# Designing a minibinder for an OsmC family peroxiredoxin

How can a small helical protein cover greasy side chains that lie among positive charges? That is the problem posed by this site on an OsmC family peroxiredoxin from Acidobacteriota, where methionine, tyrosine, isoleucine and proline sit beside lysines and arginines.

Target sequence: MSLKVLDATLGTTYRTTLAVRQHAFAADEPADAGGTDTAPTPVELLLGSLAACTAITLRMYAQRKQWPLDGVDVQVQYTATPVPTMVKVITPRGALDDEQKARLLEIAEKCPVARLLKSGVTSESRLGPVDGVAIG

Starting binder, 73 residues: SYTMEELFDMLFDFEDLSTEEAQEVFDQFMDFLEDEGDEEALEFFAEMGEFGGAEYEMLMEQAEMLLAYIENQ

All structures and outcomes here are computed by a prediction model, not measured in an assay. Every substitution is made in the binder, and each trial is compared with the baseline, the best design so far.

## 1. What comes of F to L at position 8 and E to T at position 61?

The variant comes out behind in the prediction. Binder F8, in helix 1, lies against target M60, Y61, R64 and K65, while E61, in helix 4, forms a salt bridge with target K4 and touches P112. Lost aromatic surface or lost charge could be responsible, but the variant has no reliable pose to inspect.

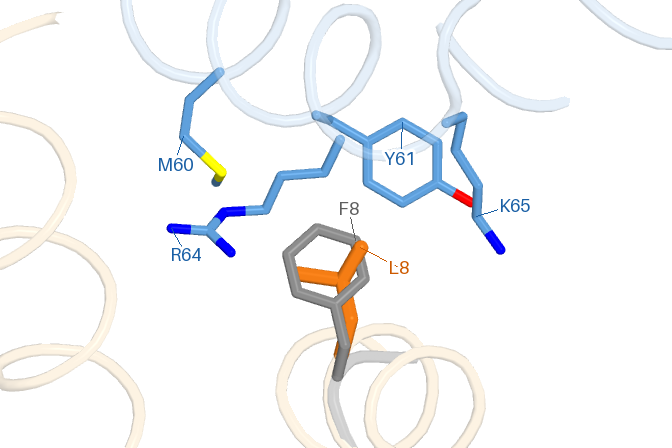
F to L at position 8 near target M60, Y61, R64 and K65, with the old side chain gray, the new one orange and target residues blue. Each close-up shows one of several predicted models, with close polar atoms joined by dashes; only those that persist from model to model count as bonds in the text.

## 2. What about D to E at position 13 and E to D at position 61?

A weaker binder is expected. Binder D13 pairs with target R103 and K110, and E61 with K4. Both substitutions preserve charge, so reach may matter, although the new pose is uncertain.

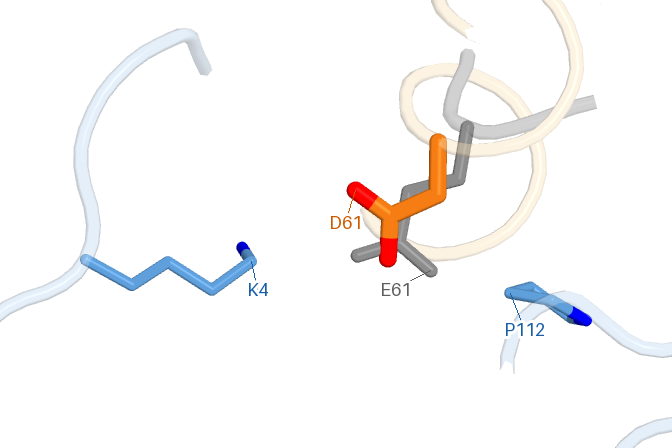
E to D at position 61, with target K4 and P112.

## 3. How do E to R at position 5 and E to K at position 55 fare?

They fall far behind in the prediction, and no dependable pose emerges. Binder E5 only grazes target K65, and E55 rests against target M60. Two charge reversals facing a positive surface plausibly cause repulsion.

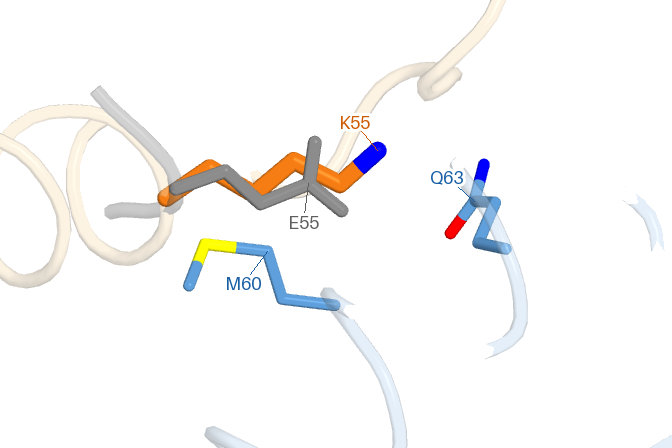
E to K at position 55, with target M60 and Q63.

## 4. What follows from L to M at position 33, M to N at position 65 and A to Q at position 68?

This design is expected to be a stronger binder and becomes the baseline. Binder M65 touches target P112, R115 and L116, whereas N65 keeps only R115. Positions 33 and 68 make no lasting contact before or after. Elsewhere, binder M48 and F51 gain target Q63, while F8 and F12 lose M60. The fit shifts, but no single substitution can take the credit.

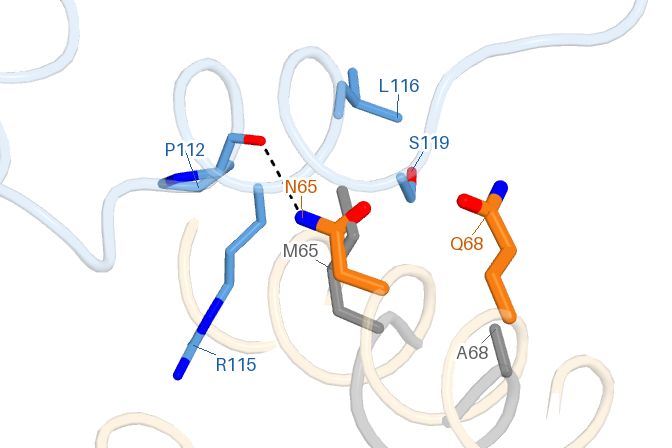
M to N at position 65 and A to Q at position 68, with target P112, R115, L116 and S119.

## 5. What does D to N at position 9 do?

The predicted result is a much weaker binder, with no trustworthy pose. Binder D9 hydrogen-bonds to target Y61 and forms a salt bridge with K65. Asparagine is similar in size but neutral, which suggests that the charge is important.

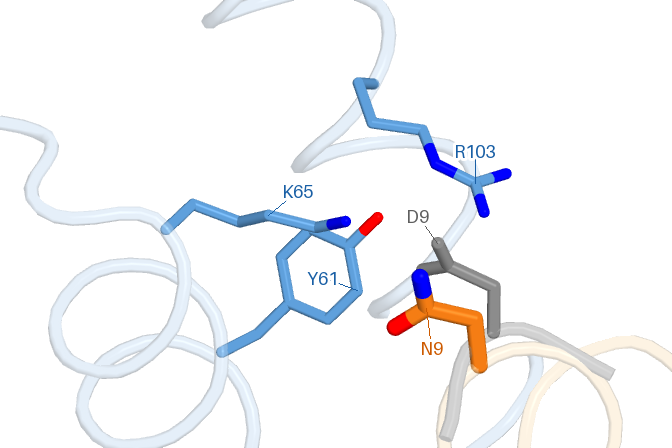
D to N at position 9, laid onto the earlier pose, with target Y61, K65 and R103.

## 6. What happens with F to L at position 44 and Q to Y at position 68?

The pair comes out behind in the prediction. Binder F44, in helix 3, lies against target R64 and makes a backbone hydrogen bond to it, while Q68 has no regular partner. An aromatic ring may suit arginine's flat end better than leucine does, but the pose is unresolved and tyrosine could also be at fault.

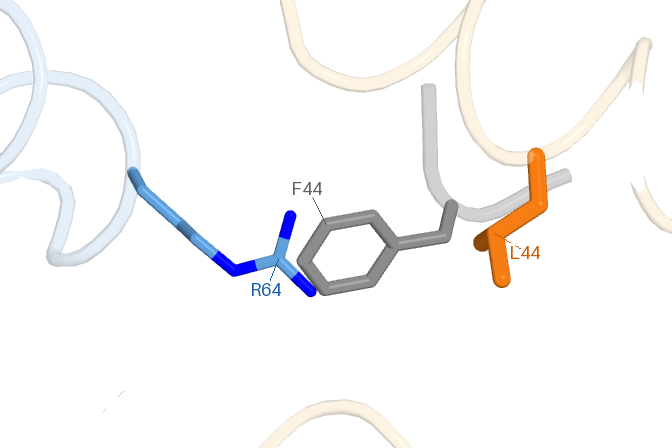
F to L at position 44, with target R64.

## 7. What about F to Q at position 45 and L to S at position 67?

The variant is expected to bind more weakly. Binder F45 only brushes target R64, and L67, Q45 and S67 have no persistent target contacts. Yet binder F44 loses its hydrogen bond to R64, and M48 loses Q63 and R64, despite a new salt bridge from binder E57 to target K4. The replaced hydrophobic residues may support the binder's own fold.

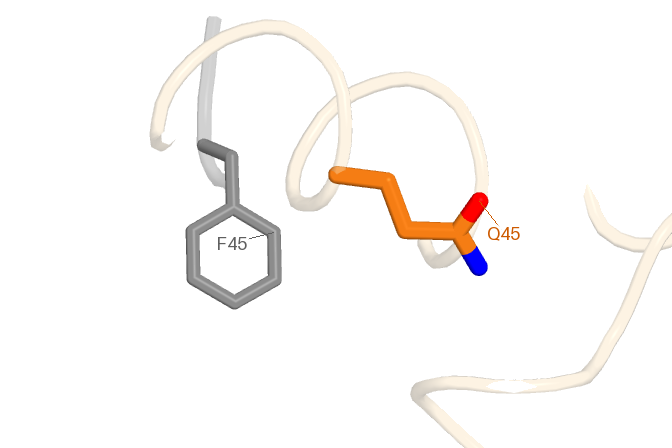
F to Q at position 45, with the old binder laid onto the new pose and no target residue near enough to draw.

## 8. How do L to F at position 11 and A to V at position 54 fare?

The prediction puts them behind the baseline. Binder L11 makes a backbone hydrogen bond to target R115, and A54 just reaches target M60. Larger side chains may crowd the helices, though without a clear pose this is conjecture.

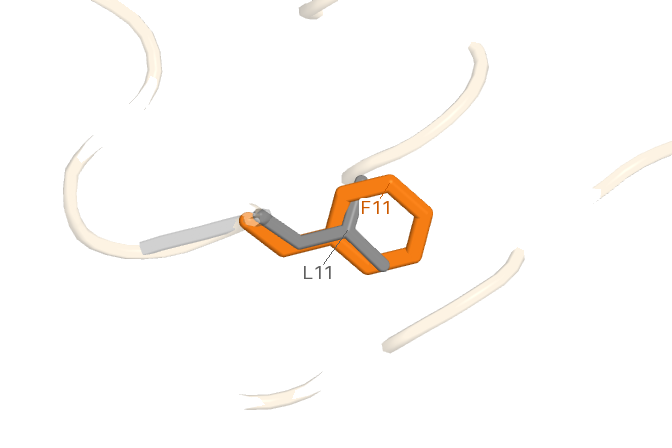
L to F at position 11, with no target residue near enough to draw.

## 9. What comes of E to D at position 5 and N to Q at position 72?

The design comes out ahead in the prediction, and both substitutions are carried forward. Neither original residue holds a target contact. Now D5 skims target R64, Q72 skims target S119, and binder Q68 gains a hydrogen bond to S119. That bond may help secure the end of helix 4.

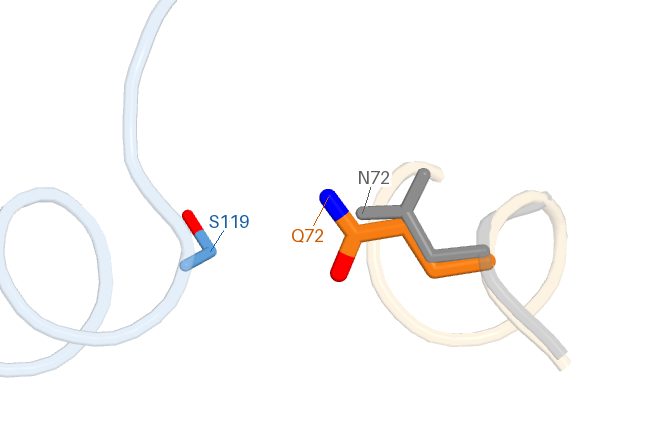
N to Q at position 72, with target S119.

## 10. What does E to M at position 55 do?

Weaker binding is predicted. In this baseline, binder E55 both touches target M60 and forms a salt bridge with R64. Methionine keeps only the M60 contact. Binder D5 picks up a salt bridge with R64, which apparently does not compensate.

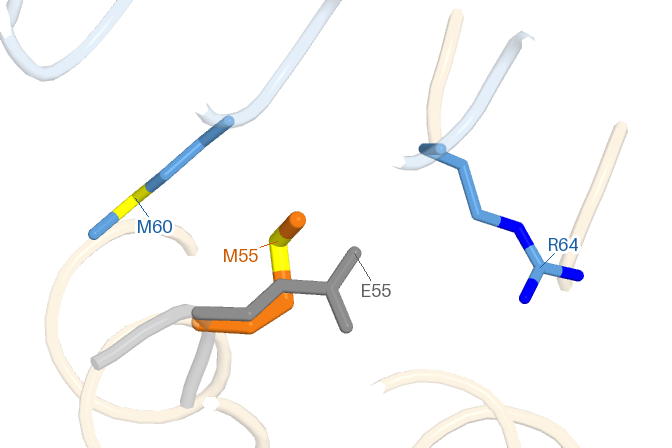
E to M at position 55, with target M60 and R64.

## 11. What happens with F to N at position 51?

A stronger binder is expected, and N51 joins the baseline. Phenylalanine simply leans against target Q63. Asparagine keeps that contact and adds a hydrogen bond, and binder M48 gains a backbone hydrogen bond to Q63 too. A small amide seems a better partner for this polar residue than a ring.

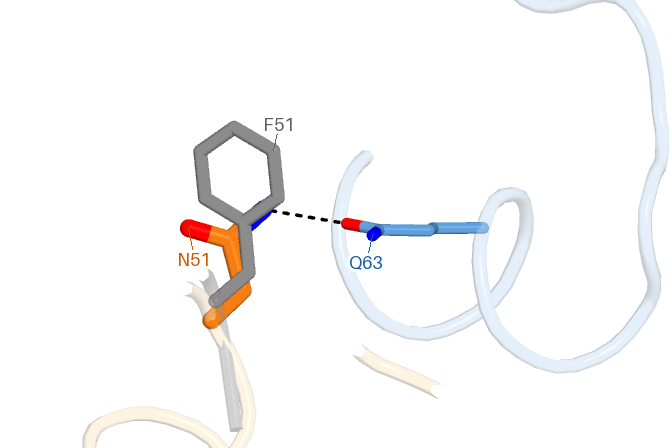
F to N at position 51, with target Q63.

## 12. What follows from D to S at position 38 and E to M at position 55?

This variant comes out far behind in the prediction. Binder position 38, in a loop, has no stable target contact either way. M55 again keeps target M60 and gives up R64, which pairs with binder D5. The contacts do not explain why the drop is so large.

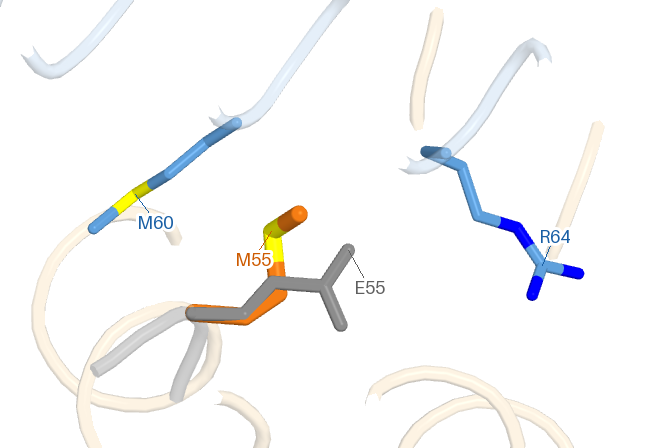
E to M at position 55, with target M60 and R64.

## 13. What about F to E at position 8 and M to R at position 48?

A far weaker binder is expected, and its placement is uncertain. Binder F8 covers target Y61 and R64, while M48 lies against Q63 and R64, with a backbone hydrogen bond to Q63. Both hydrophobic side chains become charged, and R48 may also repel target R64.

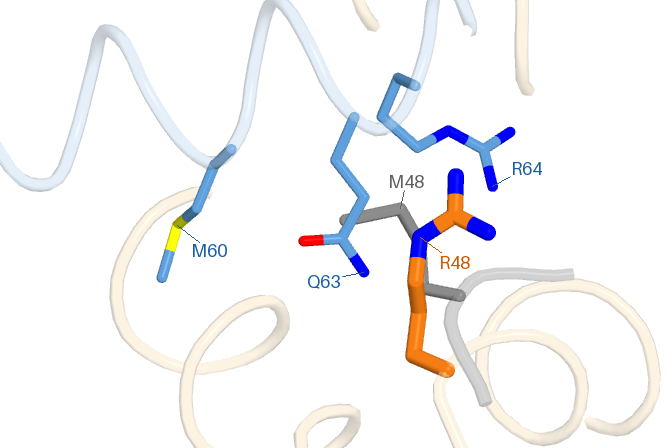
M to R at position 48, with target M60, Q63 and R64.

## 14. How does E to M at position 55 fare alone on this baseline?

It comes out behind in the prediction. Once more, the target M60 contact survives and the R64 salt bridge passes to binder D5. The loss is smaller than in trial 12, suggesting that serine at position 38 adds a cost there.

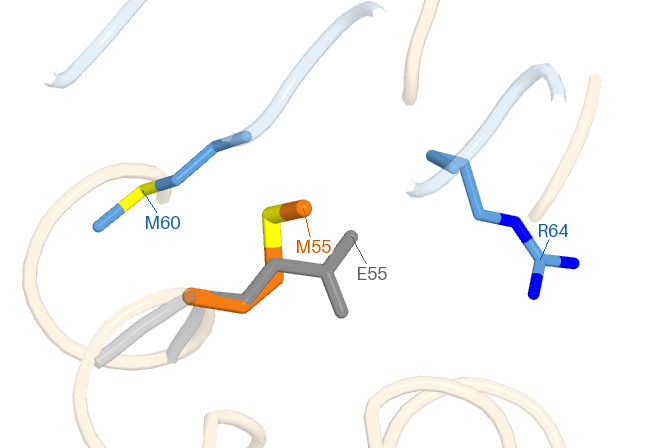
E to M at position 55, with target M60 and R64.

## 15. What comes of D to E at position 9, E to M at position 55 and Q to L at position 62?

The prediction is about level, so the baseline stays. Binder E9 retains D9's hydrogen bond to target Y61 and salt bridges with K65 and R103, and also lies against Y61. L62 keeps Q62's contact with target P112 but drops its hydrogen bonds to R115 and the K110 backbone. M55 again cedes R64 to binder D5. Binder M58 trades target P112 for T57, and N65 loses a hydrogen bond to the P112 backbone. Since M55 alone is unfavorable, the other two substitutions probably offset it.

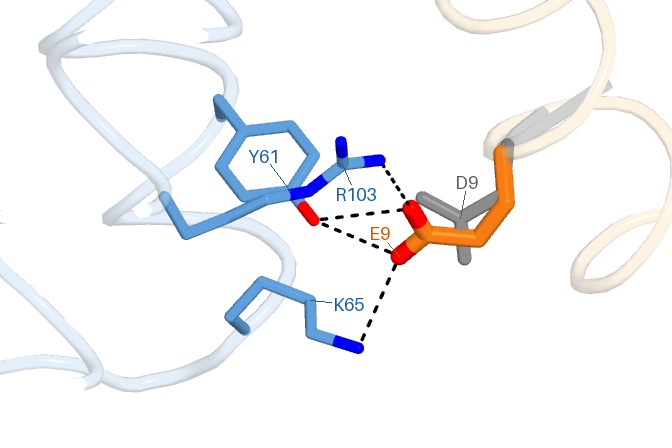
D to E at position 9, with target Y61, K65 and R103.

## 16. What happens with D to E at position 9 and Q to L at position 62?

The pair comes out ahead in the prediction and is kept. Binder E9 again adds close contact with target Y61 while preserving its polar links, and L62 gives up hydrogen bonds but stays against P112. Binder M58 gains target T57, and Q68 settles against S119. Glutamate's extra carbon may suit the tyrosine ring, and leucine the nonpolar proline, but their effects are not separated. Comparison with trial 15 again favors E55.

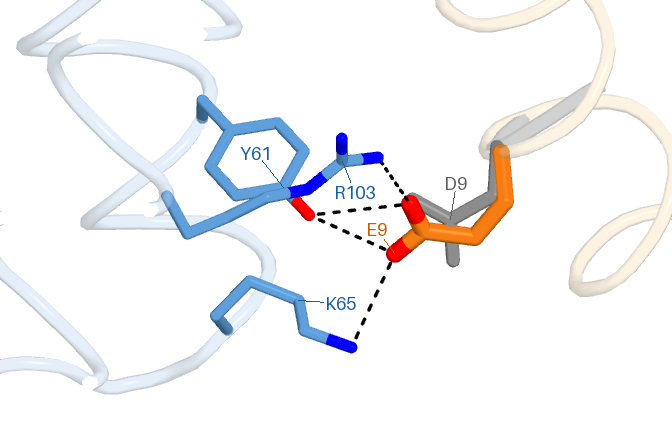
D to E at position 9, with target Y61, K65 and R103.

## The final design

The design from trial 16 is the best overall. It has a confidently modelled interface and is expected to be a much stronger binder than the starting design.

Final sequence: SYTMDELFEMLFDFEDLSTEEAQEVFDQFMDFMEDEGDEEALEFFAEMGENGGAEYEMLMELAENLLQYIEQQ

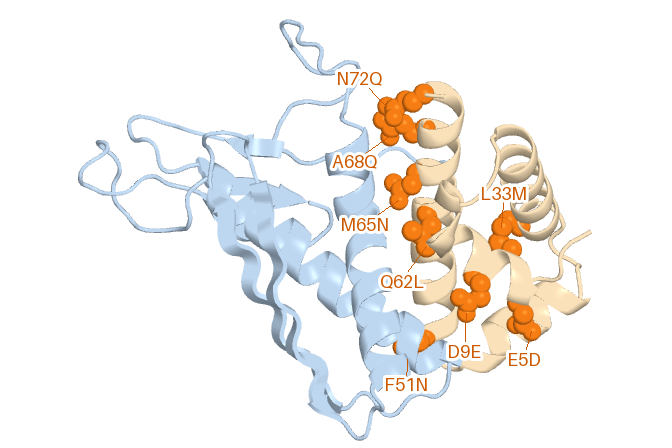
The final complex, with the target pale blue, the binder pale orange and side chains that differ from the start as orange spheres.

## What this target wants

The predictions favor hydrophobic contacts bordered by acids. In binder helix 1, aromatic F8 and F12 cover target Y61 and its neighbors, and F14 meets R115. Acidic E9, D13 and E15 pair with target K65, R103, K110 and R115. Target R64 is surrounded by binder F8, F44 and M48 and the acids E47 and E55.

Along helix 4, the favored design places hydrophobic M58 and L62 against target P112, with M58 also covering I56, T57 and M60. Amides suit the polar edges: binder N51 at target Q63, and Q68 and Q72 at S119.

Single substitutions give the firmest evidence, favoring negative charge at binder positions 9 and 55 and asparagine over phenylalanine at 51. Combined substitutions argue, less directly, against adding positive charges, replacing the rings at 8 and 44, or making hydrophobic 45 and 67 polar.